Student: The target is an NlpC/P60 domain-containing protein from Burkholderiales.

Target sequence: MNATDANRYIGLPWRSGARGPDAFDCWGLLAWVQVHHFGVALPDLPSFLDDRRDLYQAMVETDRWRVVPTAFHGCGVLLRGGDRPHVGVYLEIDSGGVLHAQEGSGVVWTELRNLKRMGYPRASWYRL

Starting minibinder: MTKEELLAFVFEKIKELREKKGLKETNEQLEKFMKLVNEAKTSEERQKAKEKIQKMFEEAMKEN

Predicted complex (target, then binder):
């Protein structure tokens, strides 16, 4: 997945429970990108997961997701900084960044150096 | 003008912009547009934000 591929997602709307192709929530975008660009099979989640605590529990409690010390291209990212966990996909494009669907903004690209300023001072990297 | 109407306008402009521009520029414009959306609190402010976003979009498109 390259910059041209990632650009196609920019500005697609955020919608709770959305799993693509025309709208996403944060989990829906991560799952879509990992399946369609990285060949990763993710477990299905209920369409009505609107509580991000359930996303955190699904990632951590299934033991399918393993935390890794260093980001790699296509890895899952858990972003912390608010009341709820948020997820996206890390892409090693230019200096590296996170593609994520953000409520109110749609799908955006946040470079790693800007995560703190954008409200995400804590990031954890995950593989399947 | 409602926030939902302004957002729909922004997403339409980003759809047009990403067909002509790369990842970095498309995302930078979306960030700028969203700042204006989030700062506009009234219907009148949103109409003014739309007009400014239209001008910014037109300027961004002129470079190609």
């Amino acid at each position: 997945m390259n910059a041209t591929d990632a650009n196609r997602y920019i500005g697609l709307p955020w919608r709770s429970g959305a799993r693509g192709p025309d709208a996403f929530d944060c989990w829906g975008l991560l799952a879509w990108v990992q399946v369609h660009h990285f060949g990763v099979a993710l477990p299905d989640l209920p369409s009505f997961l609107d509580d991000r605590r359930d996303l955190y529990q699904a990632m951590v409690e299934t033991d399918r997701w393993r935390v890794v010390p260093t980001a790699f291209h296509g890895c899952g990212v858990l972003l912390r900084g608010g009341d709820r966990p948020h997820v996206g996909v890390y892409l090693e494009i230019d200096s590296g960044g996170v593609l994520h669907a953000q409520e109110g903004s749609g799908v955006v690209w946040t470079e790693l150096r800007n995560l703190k300023r954008m409200g995400y001072p804590r990031a954890s990297w995950y593989r399947l | 003008m409602t926030k939902e109407e302004l957002l729909a306008f922004v997403f339409e402009k980003i759809k047009e912009l990403r067909e002509k521009k790369g990842l970095k520029e498309t995302n930078e414009q979306l960030e700028k547009f969203m700042k204006l959306v989030n700062e506009a609190k009234t219907s009148e402010e949103r109409q003014k934000a739309k007009e400014k976003i239209q001008k910014m979009f037109e300027e961004a498109m002129k470079e190609n």

All structures and outcomes here are computed predictions, and none comes from an experiment.

The first step changes the binder's glycine 22 to proline and asparagine 27 to glutamine. Gly22 grazes target Asn7, while Asn27 rests against target Trp109 and hydrogen-bonds to its backbone. What happens?

Tutor: The pair is predicted to be tolerated, with little change, so the starting design remains the running best. Pro22 still grazes Asn7. Gln27 also reaches target Val108 and keeps the backbone bond, probably because it retains an amide. The binder's Met34 loses contact with target Ser105.

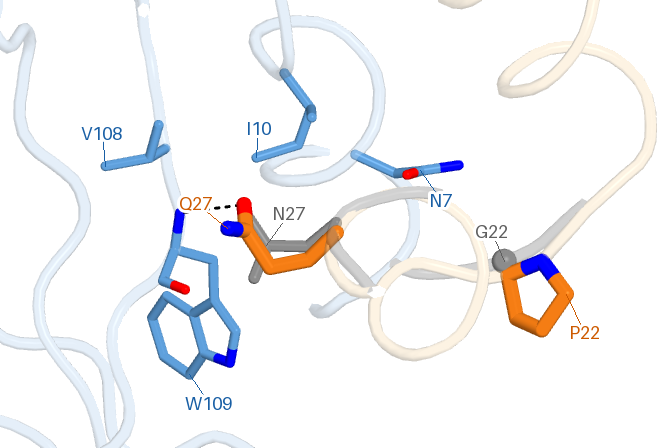
Asparagine 27 to glutamine and glycine 22 to proline near target Asn7, Val108 and Trp109, with old side chains gray, new ones orange and target residues blue. Dashes in these pictures mark polar contacts in a single prediction; a bond that most other predictions lack is treated as absent in the text.

Student: What about arginine 18 to tryptophan with leucine 30 to tyrosine? Arg18 lies against target Asn7 and Arg8, bonding to Asn7 through its backbone and to the backbones of Arg8 and Ile10 through its side chain. Leu30 skims target Ile10, Gly11, Ser105, Val107 and Val108.

Tutor: This variant is predicted to bind far more weakly, and has no reliable placement. Tryptophan probably cannot reproduce arginine's bonds to backbone carbonyls, though Tyr30 may contribute.

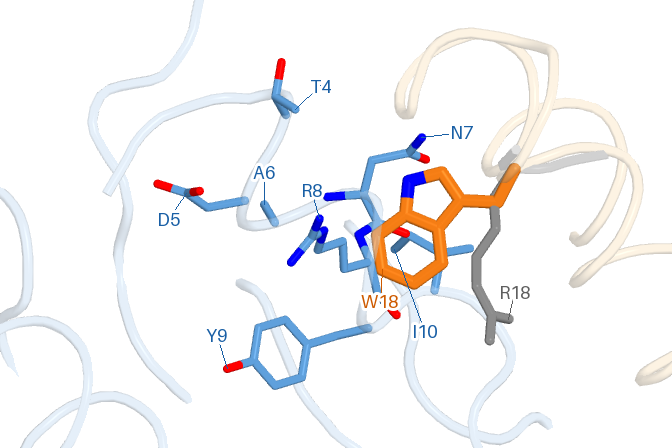
Arginine 18 to tryptophan, overlaid on the earlier pose, near target Asn7, Arg8 and Ile10.

Student: And phenylalanine 11 to isoleucine with leucine 30 to glutamate? Phe11 sits against target Gly11, Pro13 and Ser105, and Leu30 lightly meets the Ile10 patch.

Tutor: They are predicted to be severely damaging, leaving the binding position uncertain. Losing a flat ring or placing charge beside nonpolar residues could each explain it.

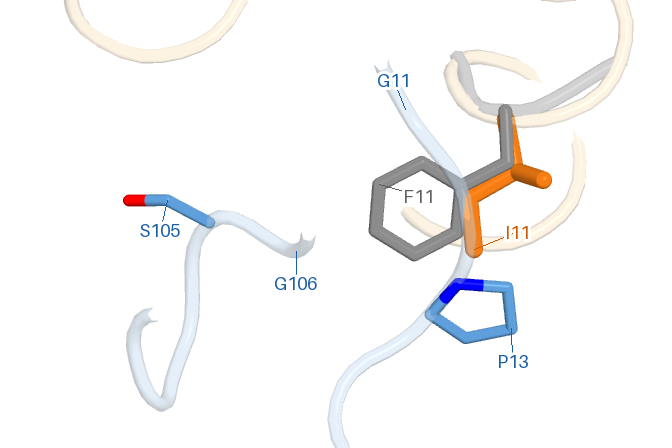
Phenylalanine 11 to isoleucine, overlaid on the earlier pose, near target Gly11, Pro13 and Ser105.

Student: Next come lysine 21 to threonine and asparagine 27 to tyrosine. Lys21's backbone bonds to target Asn7, and Asn27 bonds to target Trp109.

Tutor: Predicted binding is much weaker. Thr21 keeps its backbone bond. Tyr27 touches Trp109 and hydrogen-bonds to target Glu111, but loses the Trp109 backbone bond. That may be a poor trade, although Thr21 could also cost something.

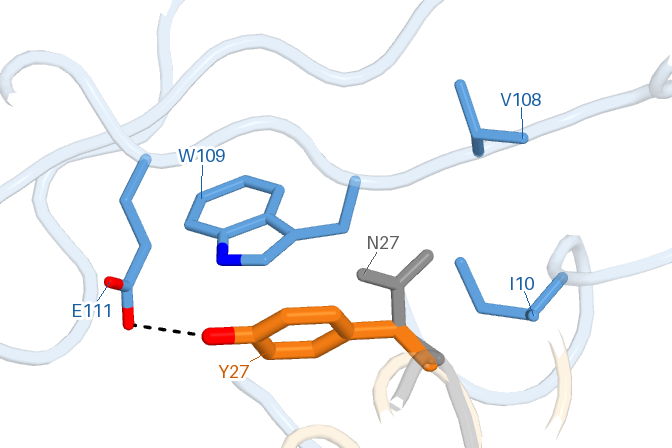
Asparagine 27 to tyrosine near target Trp109 and Glu111.

Student: How do leucine 23 to aspartate and asparagine 27 to leucine fare? Leu23 nestles among target Ala3, Ala6, Asn7, Ile10, Ile93 and Trp109, and Asn27 holds Trp109's backbone.

Tutor: They are predicted to be very damaging, and no dependable complex emerges. Aspartate would bring charge into a mostly greasy pocket, and leucine's side chain cannot hydrogen-bond. Either might suffice.

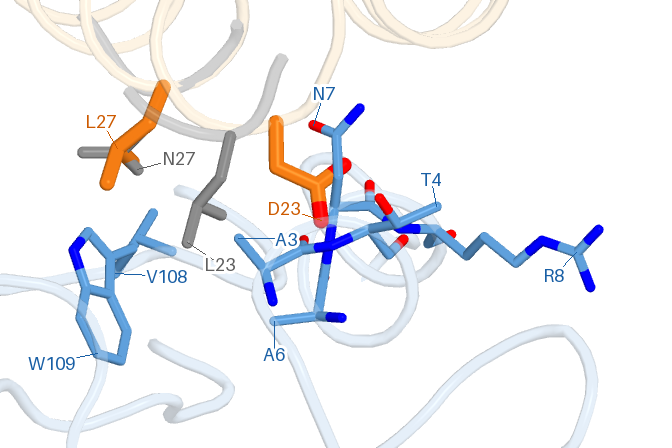
Leucine 23 to aspartate and asparagine 27 to leucine, overlaid on the earlier pose, near target Ala6, Asn7 and Trp109.

Student: Then phenylalanine 11 to tyrosine with asparagine 38 to arginine? Phe11 covers target Gly11, Pro13 and Ser105, while Asn38 has no lasting contact.

Tutor: This design is predicted to bind more tightly and becomes the running best, carrying both replacements forward. Tyr11 keeps Gly11 and Pro13 but no longer presses on Ser105, which Arg38 now brushes. These small shifts do not explain the gain or show which replacement supplies it.

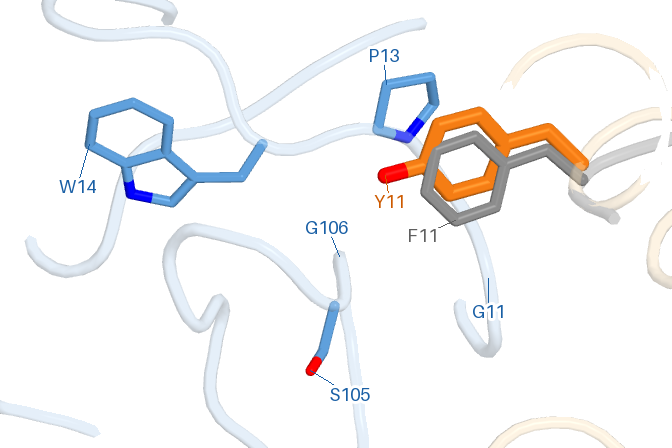
Phenylalanine 11 to tyrosine near target Gly11, Pro13 and Ser105.

Student: From there, what of methionine 34 to serine and arginine 38 to phenylalanine? Met34 leans on target Ser105, and Arg38 just reaches it.

Tutor: They are predicted to be tolerated, about level with the running best, which stays. Ser34 still meets Ser105, Phe38 has no steady partner, and the binder's Leu30 settles against target Ile10 and Val108. This edge of the interface seems permissive.

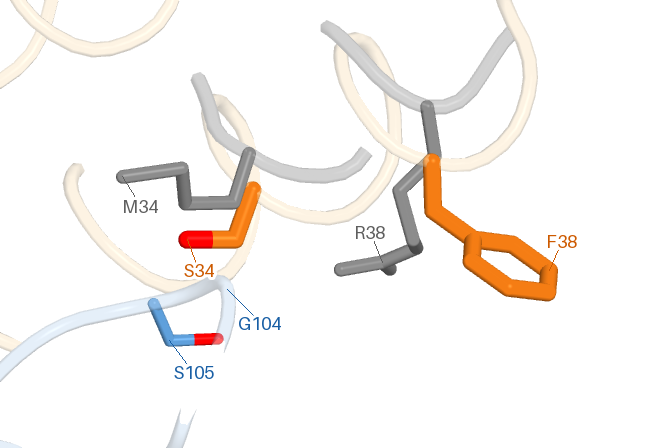
Methionine 34 to serine and arginine 38 to phenylalanine near target Gly104 and Ser105.

Student: Suppose we change arginine 18 to histidine and asparagine 27 to leucine. Arg18 bonds to the target backbone at Arg8 and Ile10, and Asn27 at Trp109.

Tutor: The variant is predicted to bind much more weakly, without a trustworthy pose. Histidine is probably too short and leucine lacks a polar group, so both anchors may be lost.

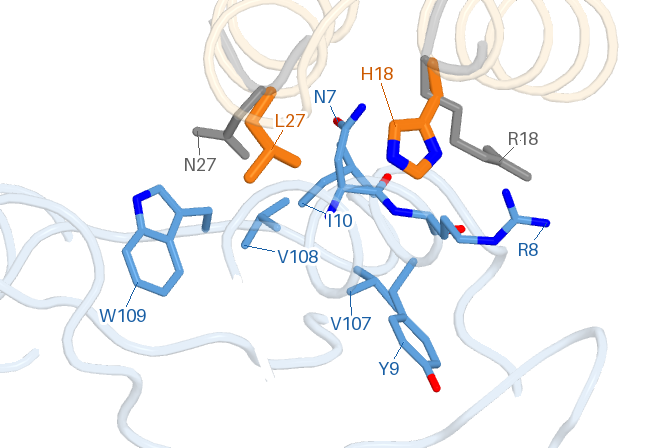
Arginine 18 to histidine and asparagine 27 to leucine, overlaid on the earlier pose, near target Arg8, Ile10 and Trp109.

Student: What about tyrosine 11 to phenylalanine with asparagine 27 to leucine? Tyr11 lies over target Gly11 and Pro13, and Asn27 bonds to target Trp109.

Tutor: The combination is predicted to be heavily damaging, and its placement is unclear. Since the starting design accommodates Phe11, suspicion falls mainly on Leu27 and the missing hydrogen bond.

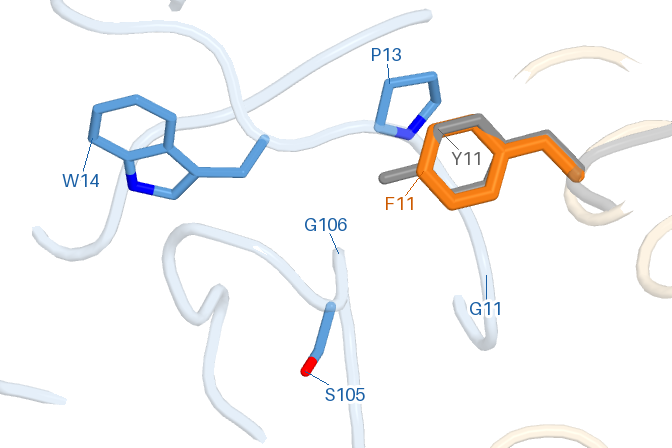
Tyrosine 11 to phenylalanine, overlaid on the earlier pose, near target Gly11 and Pro13.

Student: And isoleucine 14 to tyrosine with leucine 30 to phenylalanine? Ile14 rests on target Ile10, which Leu30 also skims.

Tutor: Modelled binding is far weaker, with no convincing arrangement. Larger rings may crowd the space around Ile10, but their separate effects are unknown.

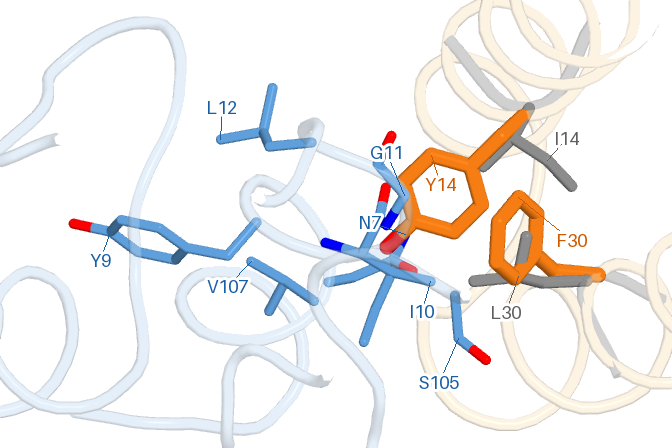
Leucine 30 to phenylalanine and isoleucine 14 to tyrosine, overlaid on the earlier pose, near target Ile10 and Gly11.

Student: Now take arginine 18 to tryptophan with leucine 30 to methionine. Arg18 grips the target's Asn7 to Ile10 stretch, and Leu30 grazes target Ile10 and Val108.

Tutor: These are predicted to be strongly damaging, and the complex is poorly defined. Methionine is a fairly mild substitute for leucine, so losing Arg18 is the likelier cause.

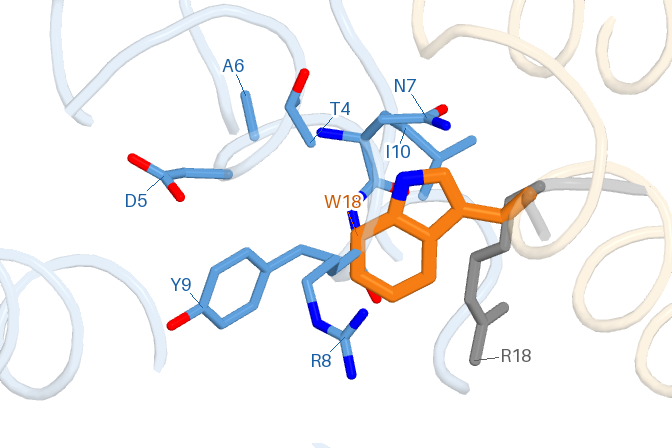
Arginine 18 to tryptophan, overlaid on the earlier pose, near target Asn7, Arg8 and Ile10.

Student: How about leucine 23 to glutamate and arginine 38 to glutamine? Leu23 fills the pocket by target Ile10 and Trp109, and Arg38 brushes target Ser105.

Tutor: This design is predicted to bind far more weakly and finds no secure position. Position 38 accepts quite different residues in other variants, which points to charge in the nonpolar pocket.

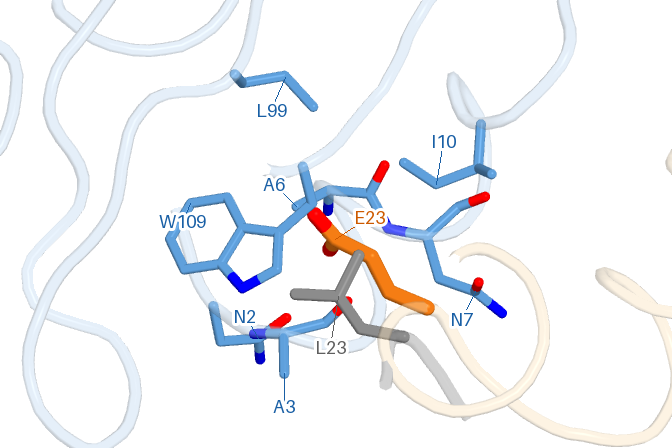
Leucine 23 to glutamate, overlaid on the earlier pose, near target Ala3, Ala6, Ile10 and Trp109.

Student: What follows from arginine 18 to tyrosine and glycine 22 to methionine? Arg18 bonds to target Arg8 and Ile10, while Gly22 hardly meets target Asn7.

Tutor: A large loss of binding is predicted, with no credible pose. Tyrosine probably cannot replace arginine's several hydrogen-bond donors, and Met22 might also disturb the binder's loop.

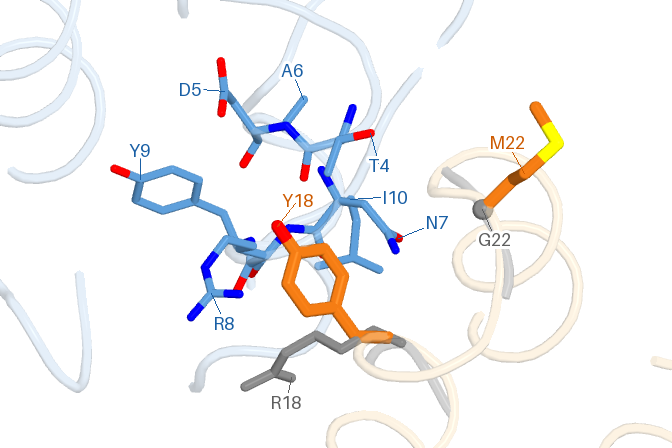
Arginine 18 to tyrosine and glycine 22 to methionine, overlaid on the earlier pose, near target Asn7, Arg8 and Ile10.

Student: And lysine 21 to threonine with glutamate 31 to aspartate? Lys21's backbone bonds to target Asn7, and Glu31 only grazes target Trp109.

Tutor: The pair is predicted to be very damaging, and the placement becomes doubtful. The old contacts offer little explanation. Both Thr21 variants fare poorly, perhaps because a branched side chain strains the loop, but neither isolates it.

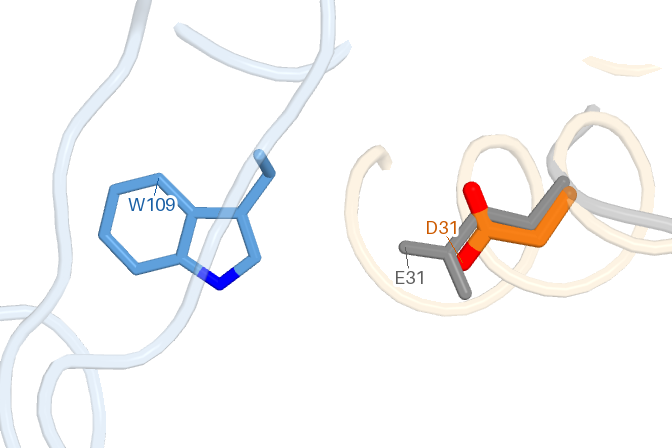
Glutamate 31 to aspartate, overlaid on the earlier pose, near target Trp109.

Student: Consider asparagine 27 to leucine with methionine 34 to phenylalanine. Asn27 holds target Trp109's backbone, and Met34 touches target Ser105.

Tutor: Binding is expected to be much weaker, with no settled pose. Every Leu27 variant behaves this way, suggesting that the hydrogen bond matters, though Phe34's bulk could add to the loss.

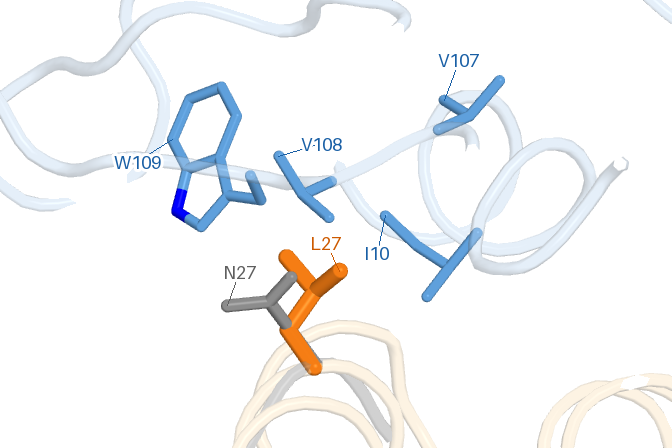
Asparagine 27 to leucine, overlaid on the earlier pose, near target Val108 and Trp109.

Student: What about glycine 22 to proline with methionine 34 to isoleucine? Gly22 skims target Asn7, and Met34 rests on target Ser105.

Tutor: They are predicted to be advantageous, and both enter the new running best. Pro22 and Ile34 keep those same contacts. Elsewhere, the binder's Tyr11 gains target Ser105 and Gly106, and its Ile14 gains target Gly11. A stiffer loop or more compact side chain may seat the helices better, but neither replacement can take sole credit.

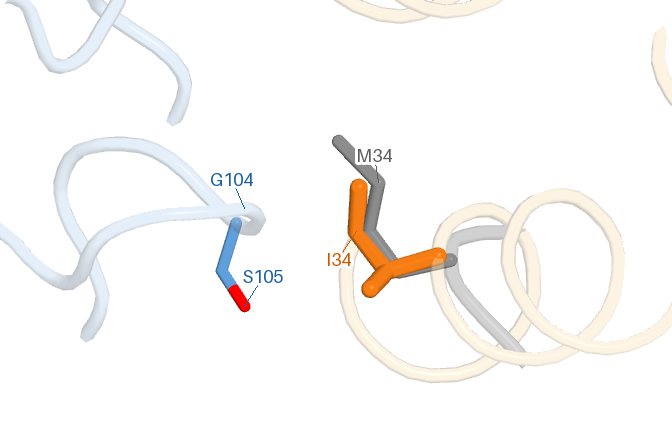
Methionine 34 to isoleucine near target Gly104 and Ser105.

Student: And leucine 7 to lysine with arginine 18 to aspartate? The binder's Leu7 just reaches target Gly104, and Arg18 bonds to the backbones of target Arg8 and Ile10.

Tutor: This variant is predicted to bind far more weakly, without a reliable pose. Aspartate is short and cannot donate those hydrogen bonds, and Lys7 might also unsettle the binder's own packing.

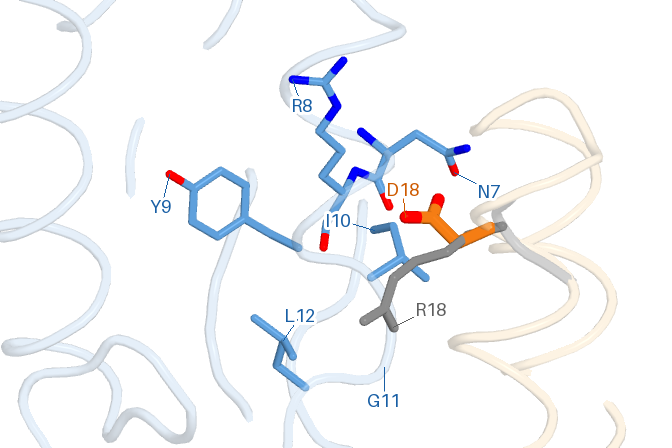
Arginine 18 to aspartate, overlaid on the earlier pose, near target Asn7, Arg8 and Ile10.

Student: Which design is best overall?

Tutor: The one with Tyr11, Pro22, Ile34 and Arg38. It is predicted to bind far more tightly than the starting design, with a confidently modelled interface.

Its sequence is: MTKEELLAFVYEKIKELREKKPLKETNEQLEKFIKLVREAKTSEERQKAKEKIQKMFEEAMKEN

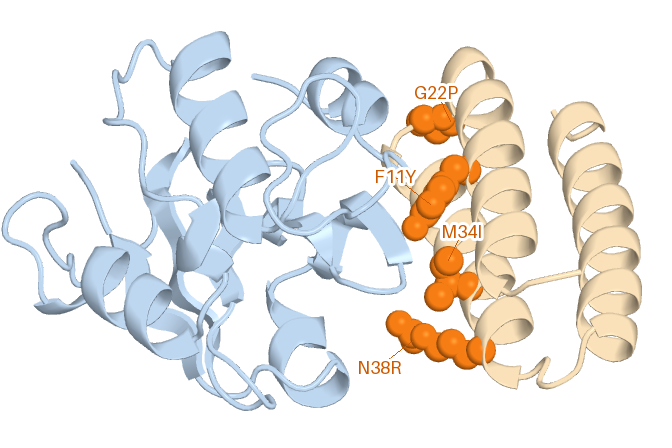
The whole final complex, with the target pale blue, the binder pale orange and side chains that differ from the start as orange spheres.

Student: So what does this target want from a binder?

Tutor: The predictions favor hydrogen bonds to its exposed backbone, surrounded by snug nonpolar packing. They favor binder Arg18 for target Arg8 and Ile10, and an amide at binder position 27, asparagine or glutamine, for target Trp109. Binder Leu23 fills the greasy pocket, Ile14 and Leu30 flank target Ile10, and an aromatic ring at binder position 11 covers target Gly11 and Pro13. Binder Thr26 and the backbone of Lys21 bond to target Asn7.

Binder positions 34 and 38 look more flexible, though in the best design Ile34 touches target Ser105 and Arg38 hydrogen-bonds to it. Binder Lys24 lies near the like-charged target Arg113, an untested possible drawback.

Because replacements come in pairs, individual blame remains an inference. Still, the predictions argue against losing Arg18 and, on the binder, against acids at 23 or 30, leucine or tyrosine at 27, threonine at 21, and bulky rings at 14 or 30.